A binder at this site must deal with two kinds of chemistry at once. The target, a phage gp6-like head-tail connector protein from Burkholderiaceae, presents helices that mix hydrocarbon with acidic side chains, beside a loop bearing charges of both signs. Covering the hydrocarbon is favorable, but any polar group stripped of water needs a new partner.

Target sequence: MSDLITLAQAKAQLRITDTDSDTELADLIMAASAIVVGYLKTEAAATYTAATVPAHIRTSVLLVLASLYEDREGANDPIGPAVQSLLMRDRDPALV

The binder is a nanobody, and its starting sequence is: QLQLVESGGGLVQAGGSMRLSCAASGFTYPYSMGWHRQAPGKQRELVAKIFAGSTDYDDSVKGRFTISRDNTKNTVYLQMNSLKVEDTAVYYCAARVYEDGSWTDYWGQGTQVTVSS

Modelled complex:
């Protein structure tokens, strides 16, 4: 599984302009990508890259990243209602 | 198929050093990895964890223990220096993974560390 967003995209999401958090952000990018791919549980999701990922899945990864950034210990569920709504089609296409 | 396999435990003299390893197989990227320990008759307690490039240590081991993570091997290490008899315990590797809509903790089988005076 590949990272689904870039460091530049993560920094833009969080409005970070320096390099002090680059190592932490790289780890968060991997974690957020793995969380969204694991949530979808499809073979297609396991093959996405930052270049091939659909926009709604990329947005979901960015929202999960932002949630983890504010909750570094992972105490709360990083997949909230907005992310659930963005990913609904990919989890149950028969209801469309 | 998530497995945590610990190694490196054993007997060591007080003041000595020991390094524990934990290989995480089948993981894509666990959110956090760490070490807990349980001495006889006591509750399991956090020793150290690593998450998102950050580390957290129990106060009793700060300055003596160092946790590190090799993402290329999906392996976490605990370097234990200046060991004390009170560090004697079974040390468990732990990983925290998001799956099936919630956070799940995985545990290794444990490795015994015995510090003799």
């Amino acid at each position: 599984m590949s990272d689904l967003i870039t460091l530049a995209q993560a920094k833009a999401q969080l409005r970070i302009t320096d390099t002090d958090s680059d190592t932490e952000l790289a780890d968060l990018i991997m974690a957020a990508s793995a969380i969204v791919v694991g949530y979808l549980k499809t073979e297609a999701a396991a093959t996405y890259t930052a270049a091939t990922v659909p926009a709604h899945i990329r947005t979901s990864v960015l929202l999960v990243l932002a949630s983890l950034y504010e909750d570094r210990e992972g105490a709360n569920d990083p997949i909230g209602p907005a992310v659930q709504s963005l990913l609904m089609r990919d989890r149950d296409p028969a209801l469309v | 198929q998530l497995q945590l396999v610990e190694s490196g435990g054993g007997l060591v003299q007080a003041g000595g050093s020991m390094r524990l390893s934990c290989a995480a197989s089948g993981f894509t990227y666990p959110y956090s990895m760490g070490w807990h320990r349980q001495a006889p008759g006591k509750q399991r307690e956090l020793v150290a964890k690593i998450f998102a490039g950050s580390t957290d240590y129990d106060d009793s081991v700060k300055g003596r223990f160092t946790i590190s993570r090799d993402n290329t091997k999906n392996t976490v290490y605990l370097q234990m220096n200046s060991l004390k008899v009170e560090d004697t315990a079974v040390y468990y590797c732990a990983a925290r993974v998001y799956e099936d809509g919630s956070w799940t903790d995985y545990w290794g089988q444990g490795t015994q560390v015995t510090v003799s005076s």

All structures and binding outcomes here come from prediction, and none from experiment. Residues are numbered sequentially along each chain, not by an antibody scheme. Each step makes swaps in the binder's recognition loops, CDR1 to CDR3, and is compared with the parent, the best design so far.

## Step 1: P30S, Y31F, E99Y

Together, P30S, Y31F and E99Y are predicted to diminish binding. The binder's Tyr31, in CDR1, rests against target Ala31, Leu68 and Arg72 and hydrogen bonds to that arginine's backbone, while binder Pro30 and Glu99 have no lasting contacts. Losing the tyrosine hydroxyl may be the cost, though removing proline could also loosen the loop. The variant cannot be placed reliably on the target, and the start remains the parent.

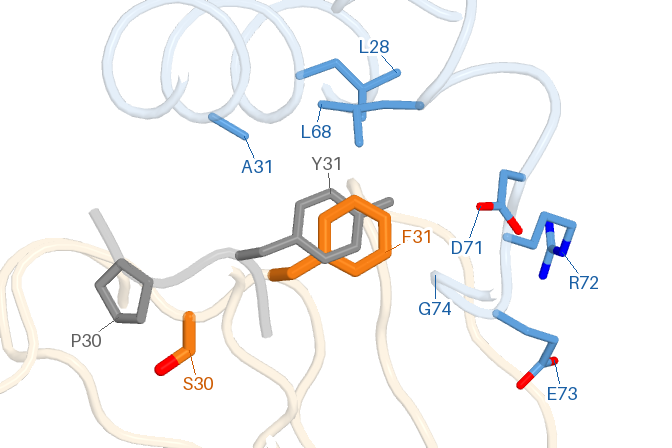
Y31F and P30S near target Ala31, Leu68 and Arg72, with old side chains gray, new ones orange and target residues blue. In every panel, a dashed line is a polar contact in that particular model; the description keeps to bonds found in a majority of the models.

## Step 2: Y31W, R96K

The variant with Y31W and R96K scores far below the parent and has no dependable binding mode. In CDR3, binder Arg96 normally hydrogen bonds to the backbone of target Gly74. Lysine keeps the charge and tryptophan keeps position 31 aromatic, but both reposition hydrogen bond donors, which may spoil the fit to the target's loop.

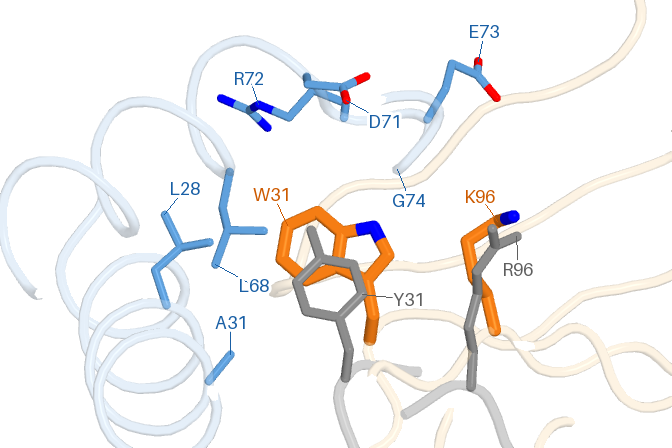
Y31W and R96K beside target Leu68, Arg72 and Gly74.

## Step 3: G53K, G101E

Swapping in G53K and G101E is predicted to destabilize the complex severely. The backbone of binder Gly53, in CDR2, hydrogen bonds to target Asp27, while binder Gly101 only grazes target Asp77. Lysine might distort a turn that needs glycine, or glutamate might repel the aspartate. The modelled complex is too uncertain to tell.

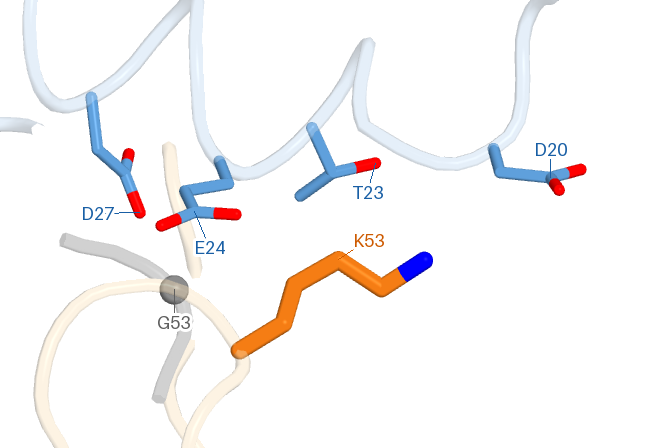
G53K near target Glu24 and Asp27.

## Step 4: A52Y, R96M, Y98F

With A52Y, R96M and Y98F, the nanobody is predicted to bind much more weakly. Binder Ala52 touches target Leu28, and binder Tyr98 lies against target Ile35, Asp77, Pro78 and Ile79, hydrogen bonding to the aspartate. The swaps add a rigid ring to CDR2 and remove hydrogen bonding groups from CDR3. No credible arrangement emerges, and no single swap can be blamed.

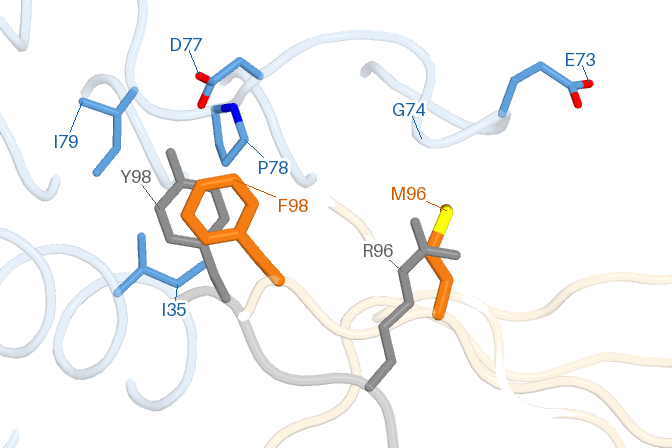
Y98F and R96M with target Ile35, Gly74, Asp77 and Pro78.

## Step 5: T28I, M33K

The CDR1 pair T28I and M33K scores below the parent. Binder Thr28 brushes target Met1 and Ala34, whereas isoleucine holds no contact, and position 33 makes none before or after. The effect may be indirect: binder Tyr31 leaves target Ala31 and shifts its backbone partner from target Arg72 to Asp71. Binder Ala52 gains contact with target Glu24, and binder Arg69 forms a salt bridge with target Asp27, apparently without compensating.

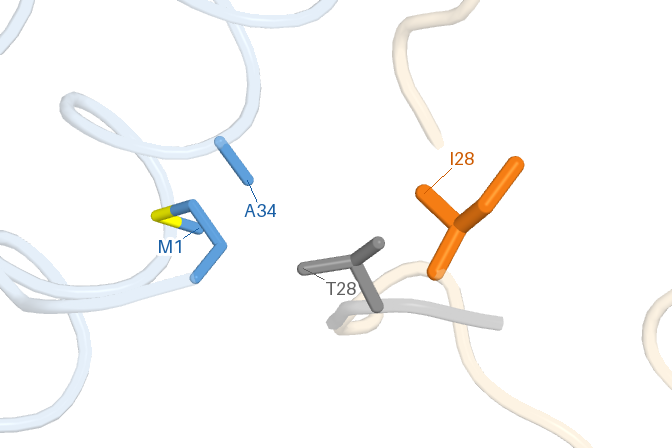
T28I beside target Met1 and Ala34.

## Step 6: T28P, Y31F

Combining T28P with Y31F is predicted to destabilize the complex, whose geometry becomes uncertain. Proline constrains the CDR1 backbone where threonine made only glancing contact. Y31F has now lost ground with different companions, which suggests, without proving, that the hydroxyl's bond to the backbone of target Arg72 is useful.

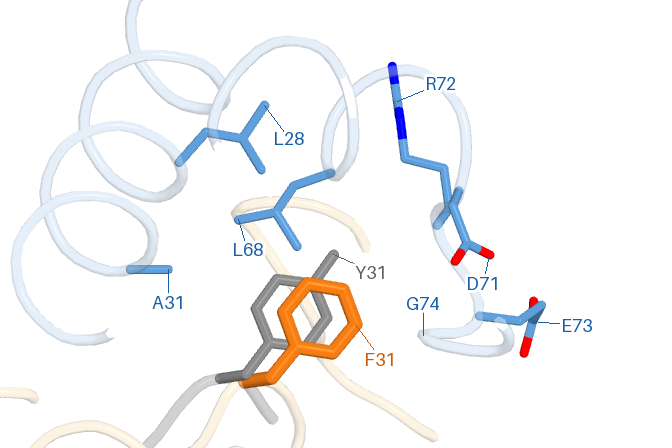
Y31F among target Ala31, Leu68, Asp71 and Arg72.

## Step 7: Y29N, G101T

Y29N with G101T leaves predicted binding about the same, so the parent stays. Binder Tyr29 covers target Met30 and Ala31, while the smaller asparagine hardly reaches the methionine. In CDR3, the new Thr101 meets target Tyr39, and binder Asp100 adds packing against target Lys41 and a salt bridge to target Arg91. Gains in one loop may offset losses in the other.

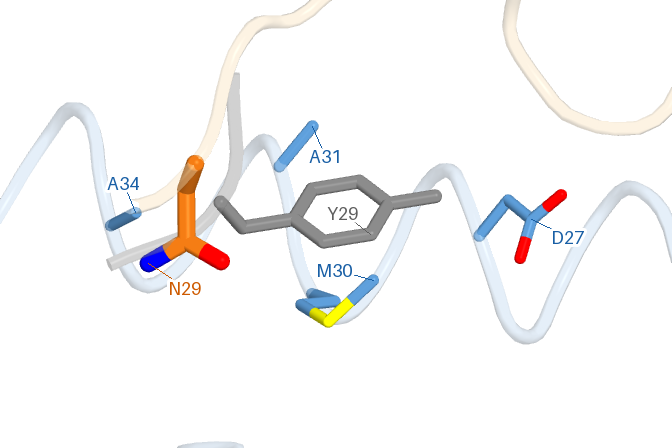
Y29N next to target Met30 and Ala31.

## Step 8: Y29L, Y98G

Y29L and Y98G are predicted to diminish binding sharply, and the nanobody finds no convincing placement. Leucine could still offer hydrocarbon to target Met30, but glycine leaves nothing to cover target Ile35, Pro78 and Ile79. Since position 29 has already tolerated a smaller residue, the missing ring at 98 is the likelier cause.

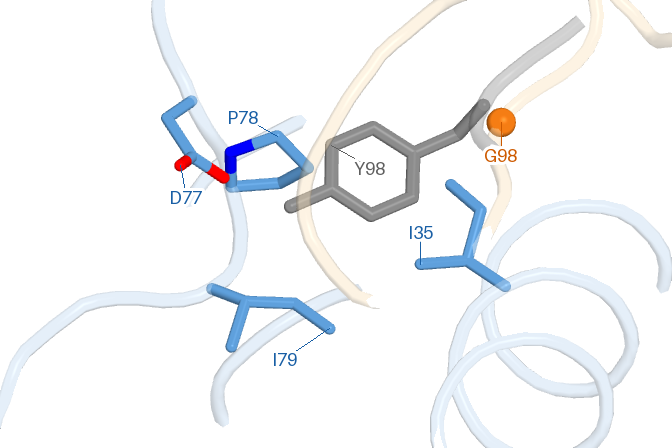
Y98G, laid onto the parent's pose, with target Ile35, Asp77, Pro78 and Ile79.

## Step 9: Y29F, F51I, D100S

The trio Y29F, F51I and D100S scores roughly level with the parent and is not kept. Binder Phe29 preserves the packing against target Met30 and Ala31. At position 51 in CDR2, isoleucine leans on target Glu73 where phenylalanine leaned on target Arg72. Binder Ser100 only skims target Lys41, giving up a salt bridge that thus seems dispensable in this combination.

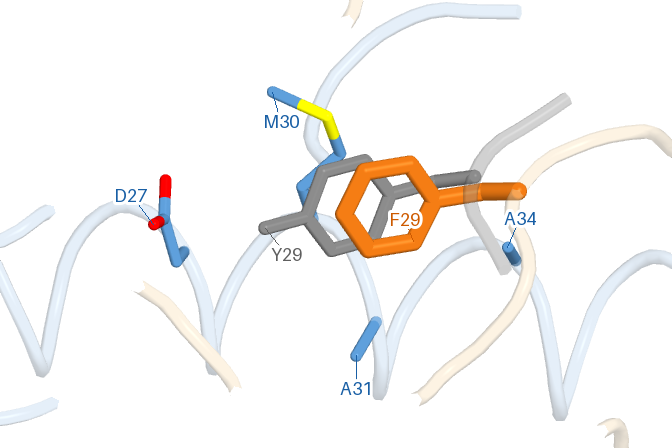
Y29F against target Met30 and Ala31.

## Step 10: G53K, T104Y

A nanobody carrying G53K and T104Y is predicted to bind far more weakly. Its new contacts cannot be read with confidence, but binder Thr104 has no stable ones to lose. A second large drop with G53K points toward the glycine, whose backbone may need to approach target Asp27 more closely than a side chain allows, even one of complementary charge.

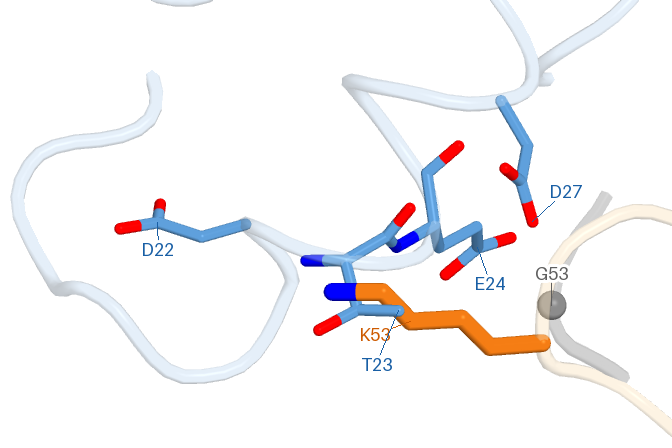
G53K, superimposed on the parent's pose, near target Glu24 and Asp27.

## Step 11: Y29V, R96S

Y29V plus R96S is predicted to destabilize the complex greatly, leaving no trustworthy model of it. Valine offers target Met30 less surface than tyrosine does, and serine is probably too short to reach target Gly74. Lysine, methionine and serine at binder position 96 have all accompanied large losses, so arginine looks important, although it is never swapped alone.

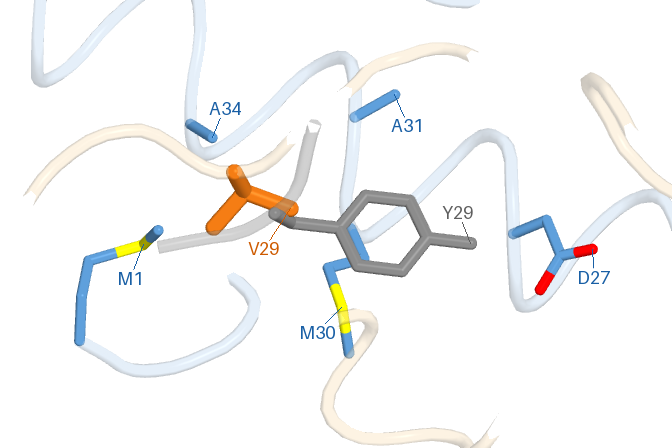
Y29V near target Asp27, Met30 and Ala31.

## Step 12: A52R, E99R

A52R and E99R are predicted to boost binding, and this variant becomes the parent. Where binder Ala52 touched only target Leu28, arginine extends along target Glu24, Leu28, Tyr69 and Arg72. It forms a salt bridge with the glutamate and hydrogen bonds to the backbones of target Leu68 and Tyr69, while its own backbone bonds to target Asp27.

A hydrocarbon stem with a charged tip seems well suited to this mixed surface, despite the like charge of target Arg72 nearby. Binder Gly53 loses its hydrogen bond, and binder Tyr31 some packing. Binder Arg99 has no persistent contact, so the structure points to position 52, though the charge reversal at 99 may contribute.

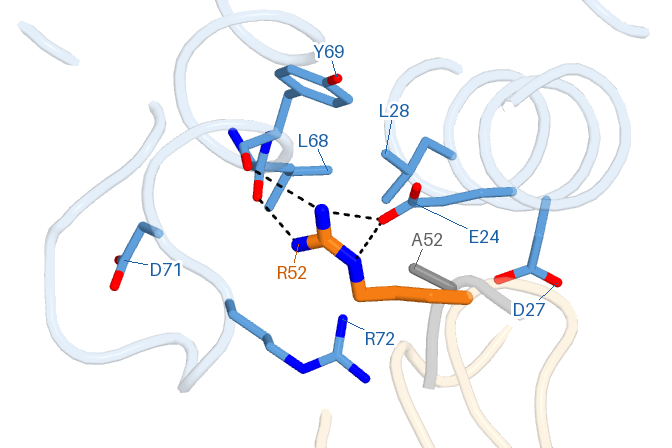
A52R among target Glu24, Asp27, Leu28, Tyr69 and Arg72.

## Step 13: F51V, Y98F

Adding F51V and Y98F is predicted to stabilize the complex, and both carry forward. Binder Val51 still contacts target Arg72, and binder Phe98 keeps the ring's packing while dropping the hydrogen bond to target Asp77. Binder Tyr31 regains its packing against target Arg72 and adds a bond to the backbone of target Asp71. The smaller valine may let the target's arginine resettle, since its charge now lies near binder Lys49 instead of binder Arg52, but the swaps are not tested separately.

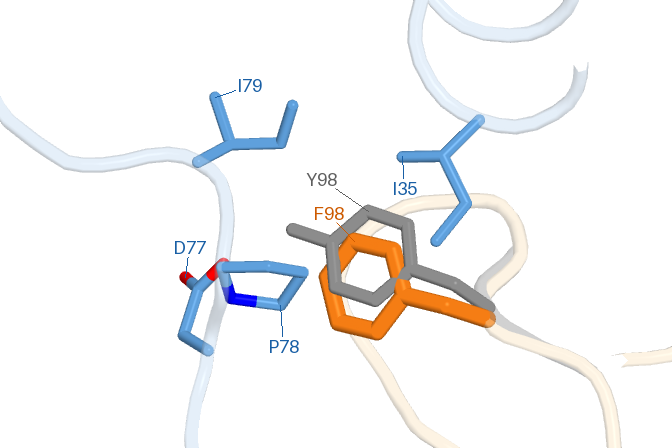
Y98F against target Ile35, Asp77, Pro78 and Ile79.

## Step 14: T28H, R52A

With T28H and R52A, the design scores below the parent. Binder His28 keeps threonine's contact with target Ala34 but not with target Met1. Alanine at 52 still touches target Leu28, and the CDR2 backbone bonds to target Asp27, but the salt bridge to target Glu24 and the contacts with target Tyr69 and Arg72 disappear. That shorter reach is the most plausible cost.

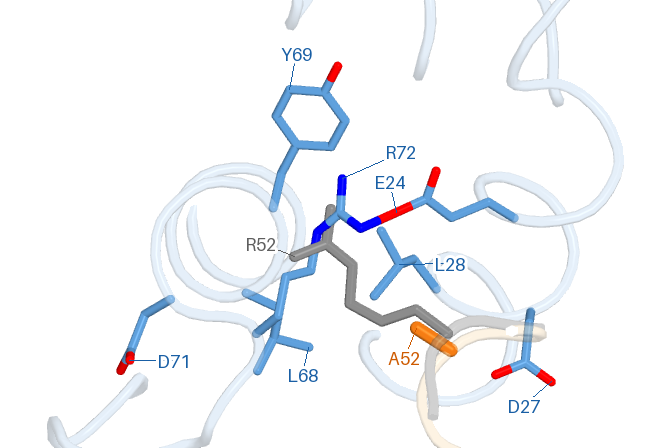
R52A with target Glu24, Leu28, Tyr69 and Arg72.

## Step 15: R52A, F98Y

The reversions R52A and F98Y are predicted to diminish binding, so the parent is unchanged. Binder Tyr98 recovers its bond to target Asp77, but the arginine's network again goes, and binder Tyr29 loses its hold on target Asp27. Binder Arg99 is present in both variants that return to alanine, strengthening the case for Arg52.

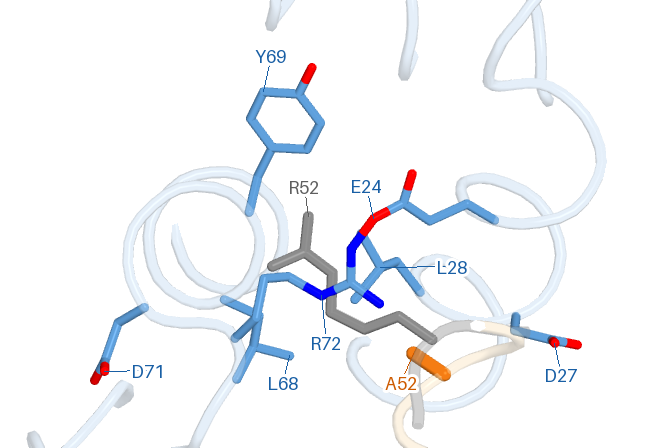
R52A beside target Glu24, Asp27 and Leu28.

## Step 16: R52Y, W103V

R52Y paired with W103V scores far below the parent, with no well-defined complex. Binder Trp103, in CDR3, spreads over target Leu68, Gly74, Ala75 and Pro78 and hydrogen bonds to the backbones of target Gly74 and Asn76. Valine's side chain has neither the breadth nor a donor, and tyrosine at 52 cannot form the salt bridge to target Glu24. Either loss could be responsible.

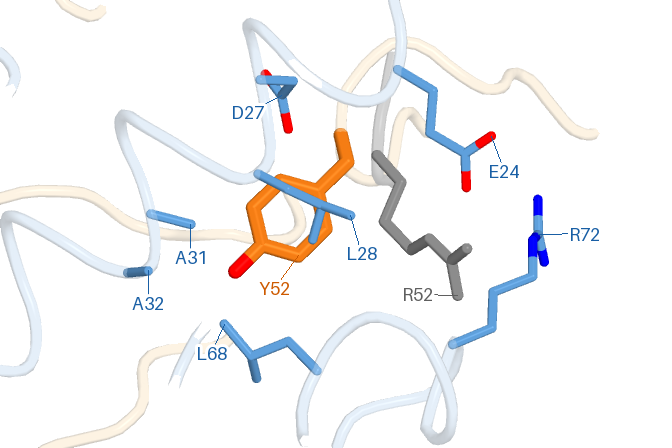
R52Y, placed on the parent's pose, near target Glu24, Leu28 and Arg72.

## Step 17: Y31R, F98L

After Y31R and F98L, the nanobody is predicted to bind much more weakly, and its position is unresolved. In the parent, Tyr31 fits against target Leu68, Arg72 and Gly74, while Phe98 covers the patch around target Ile35 and Pro78. Arginine can still donate hydrogen bonds and leucine is still hydrophobic, so the flat shape of one or both rings may be what is missing.

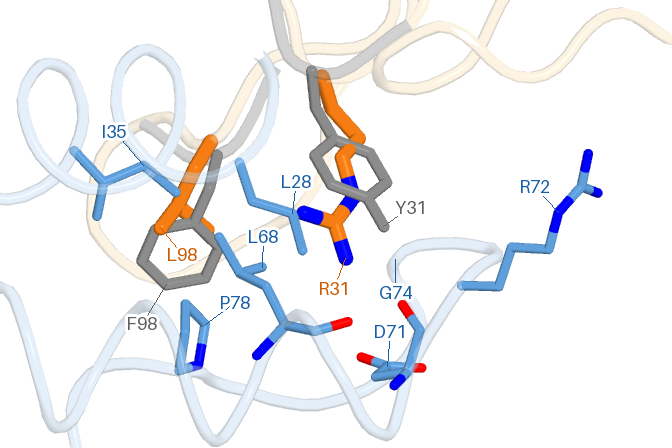
Y31R and F98L, overlaid on the parent's pose, with target Ile35, Leu68, Arg72 and Pro78.

## Step 18: Y29R, F98H

Y29R and F98H are predicted to destabilize the complex markedly. Binder Tyr29 lies across target Asp27, Met30 and Ala31 and hydrogen bonds to the aspartate, a fit that flexible arginine may not reproduce. Histidine keeps a ring at 98, but a smaller, more polar one that probably suits target Ile35 and Ile79 less well. No reliable structure of the variant is available to check either idea.

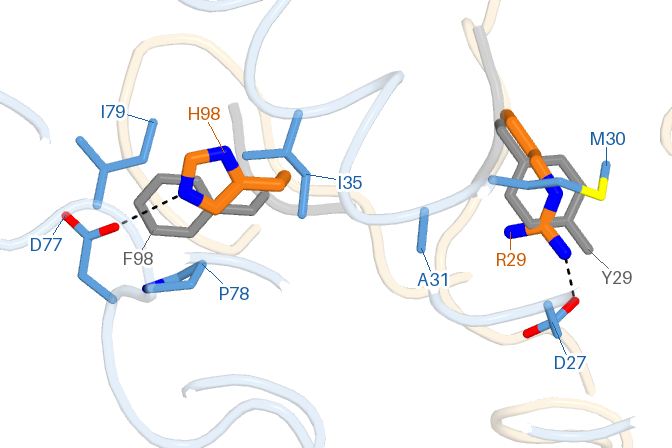
F98H and Y29R with target Asp27, Met30, Ile35 and Ile79.

## Step 19: T28H, F98Y, G101L

The variant with T28H, F98Y and G101L is predicted to bind more tightly and becomes the parent. Binder Gly101 had no lasting contact, whereas leucine reaches target Tyr39, Ile79 and Gln84, extending the packed surface. Binder Tyr98 restores the hydrogen bond to target Asp77, and binder His28 rests on target Ala34 while leaving target Met1. Leucine's added burial is an appealing explanation, but the gain belongs to the three swaps together.

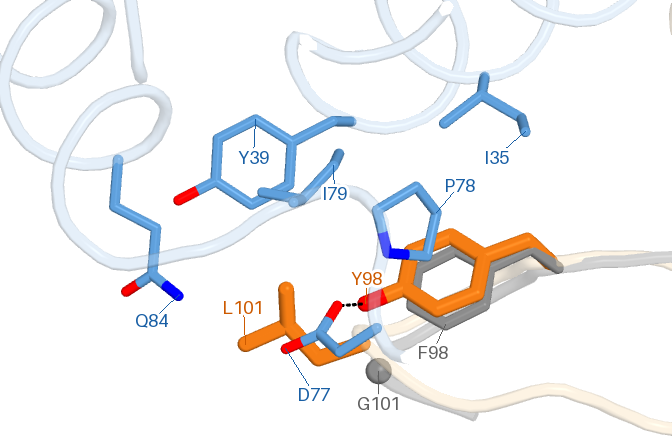
F98Y and G101L with target Tyr39, Asp77, Ile79 and Gln84.

## What the target wants

The design from step 19 is the best overall and scores far above the start. It differs by T28H, F51V, A52R, E99R and G101L.

Final sequence: QLQLVESGGGLVQAGGSMRLSCAASGFHYPYSMGWHRQAPGKQRELVAKIVRGSTDYDDSVKGRFTISRDNTKNTVYLQMNSLKVEDTAVYYCAARVYRDLSWTDYWGQGTQVTVSS

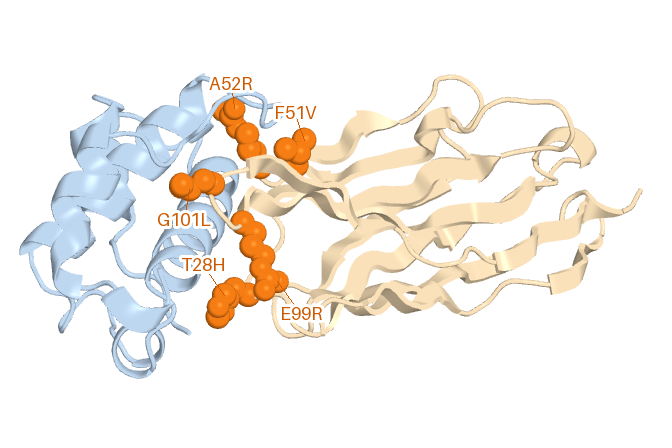
The whole final complex, with the target pale blue, the binder pale orange and side chains that differ from the start as orange spheres.

The predictions favor a binder that pairs with the backbone of the target's loop from Asp71 to Asn76, using Tyr31, Arg96 and Trp103, with the two aromatic residues also supplying packing. At binder position 52 they favor arginine, long enough to cross target Leu28 and pair with target Glu24. The patch around target Ile35 and Ile79 prefers tyrosine or phenylalanine at binder position 98, and accommodates a leucine at 101 alongside.

Binder positions 29, 51 and 100 appear more forgiving. The predictions disfavor lysine in place of binder Gly53, a smaller side chain at 98, and even conservative replacements of binder Tyr31 or Arg96. Because every swap comes with others, these preferences are inferences from combinations.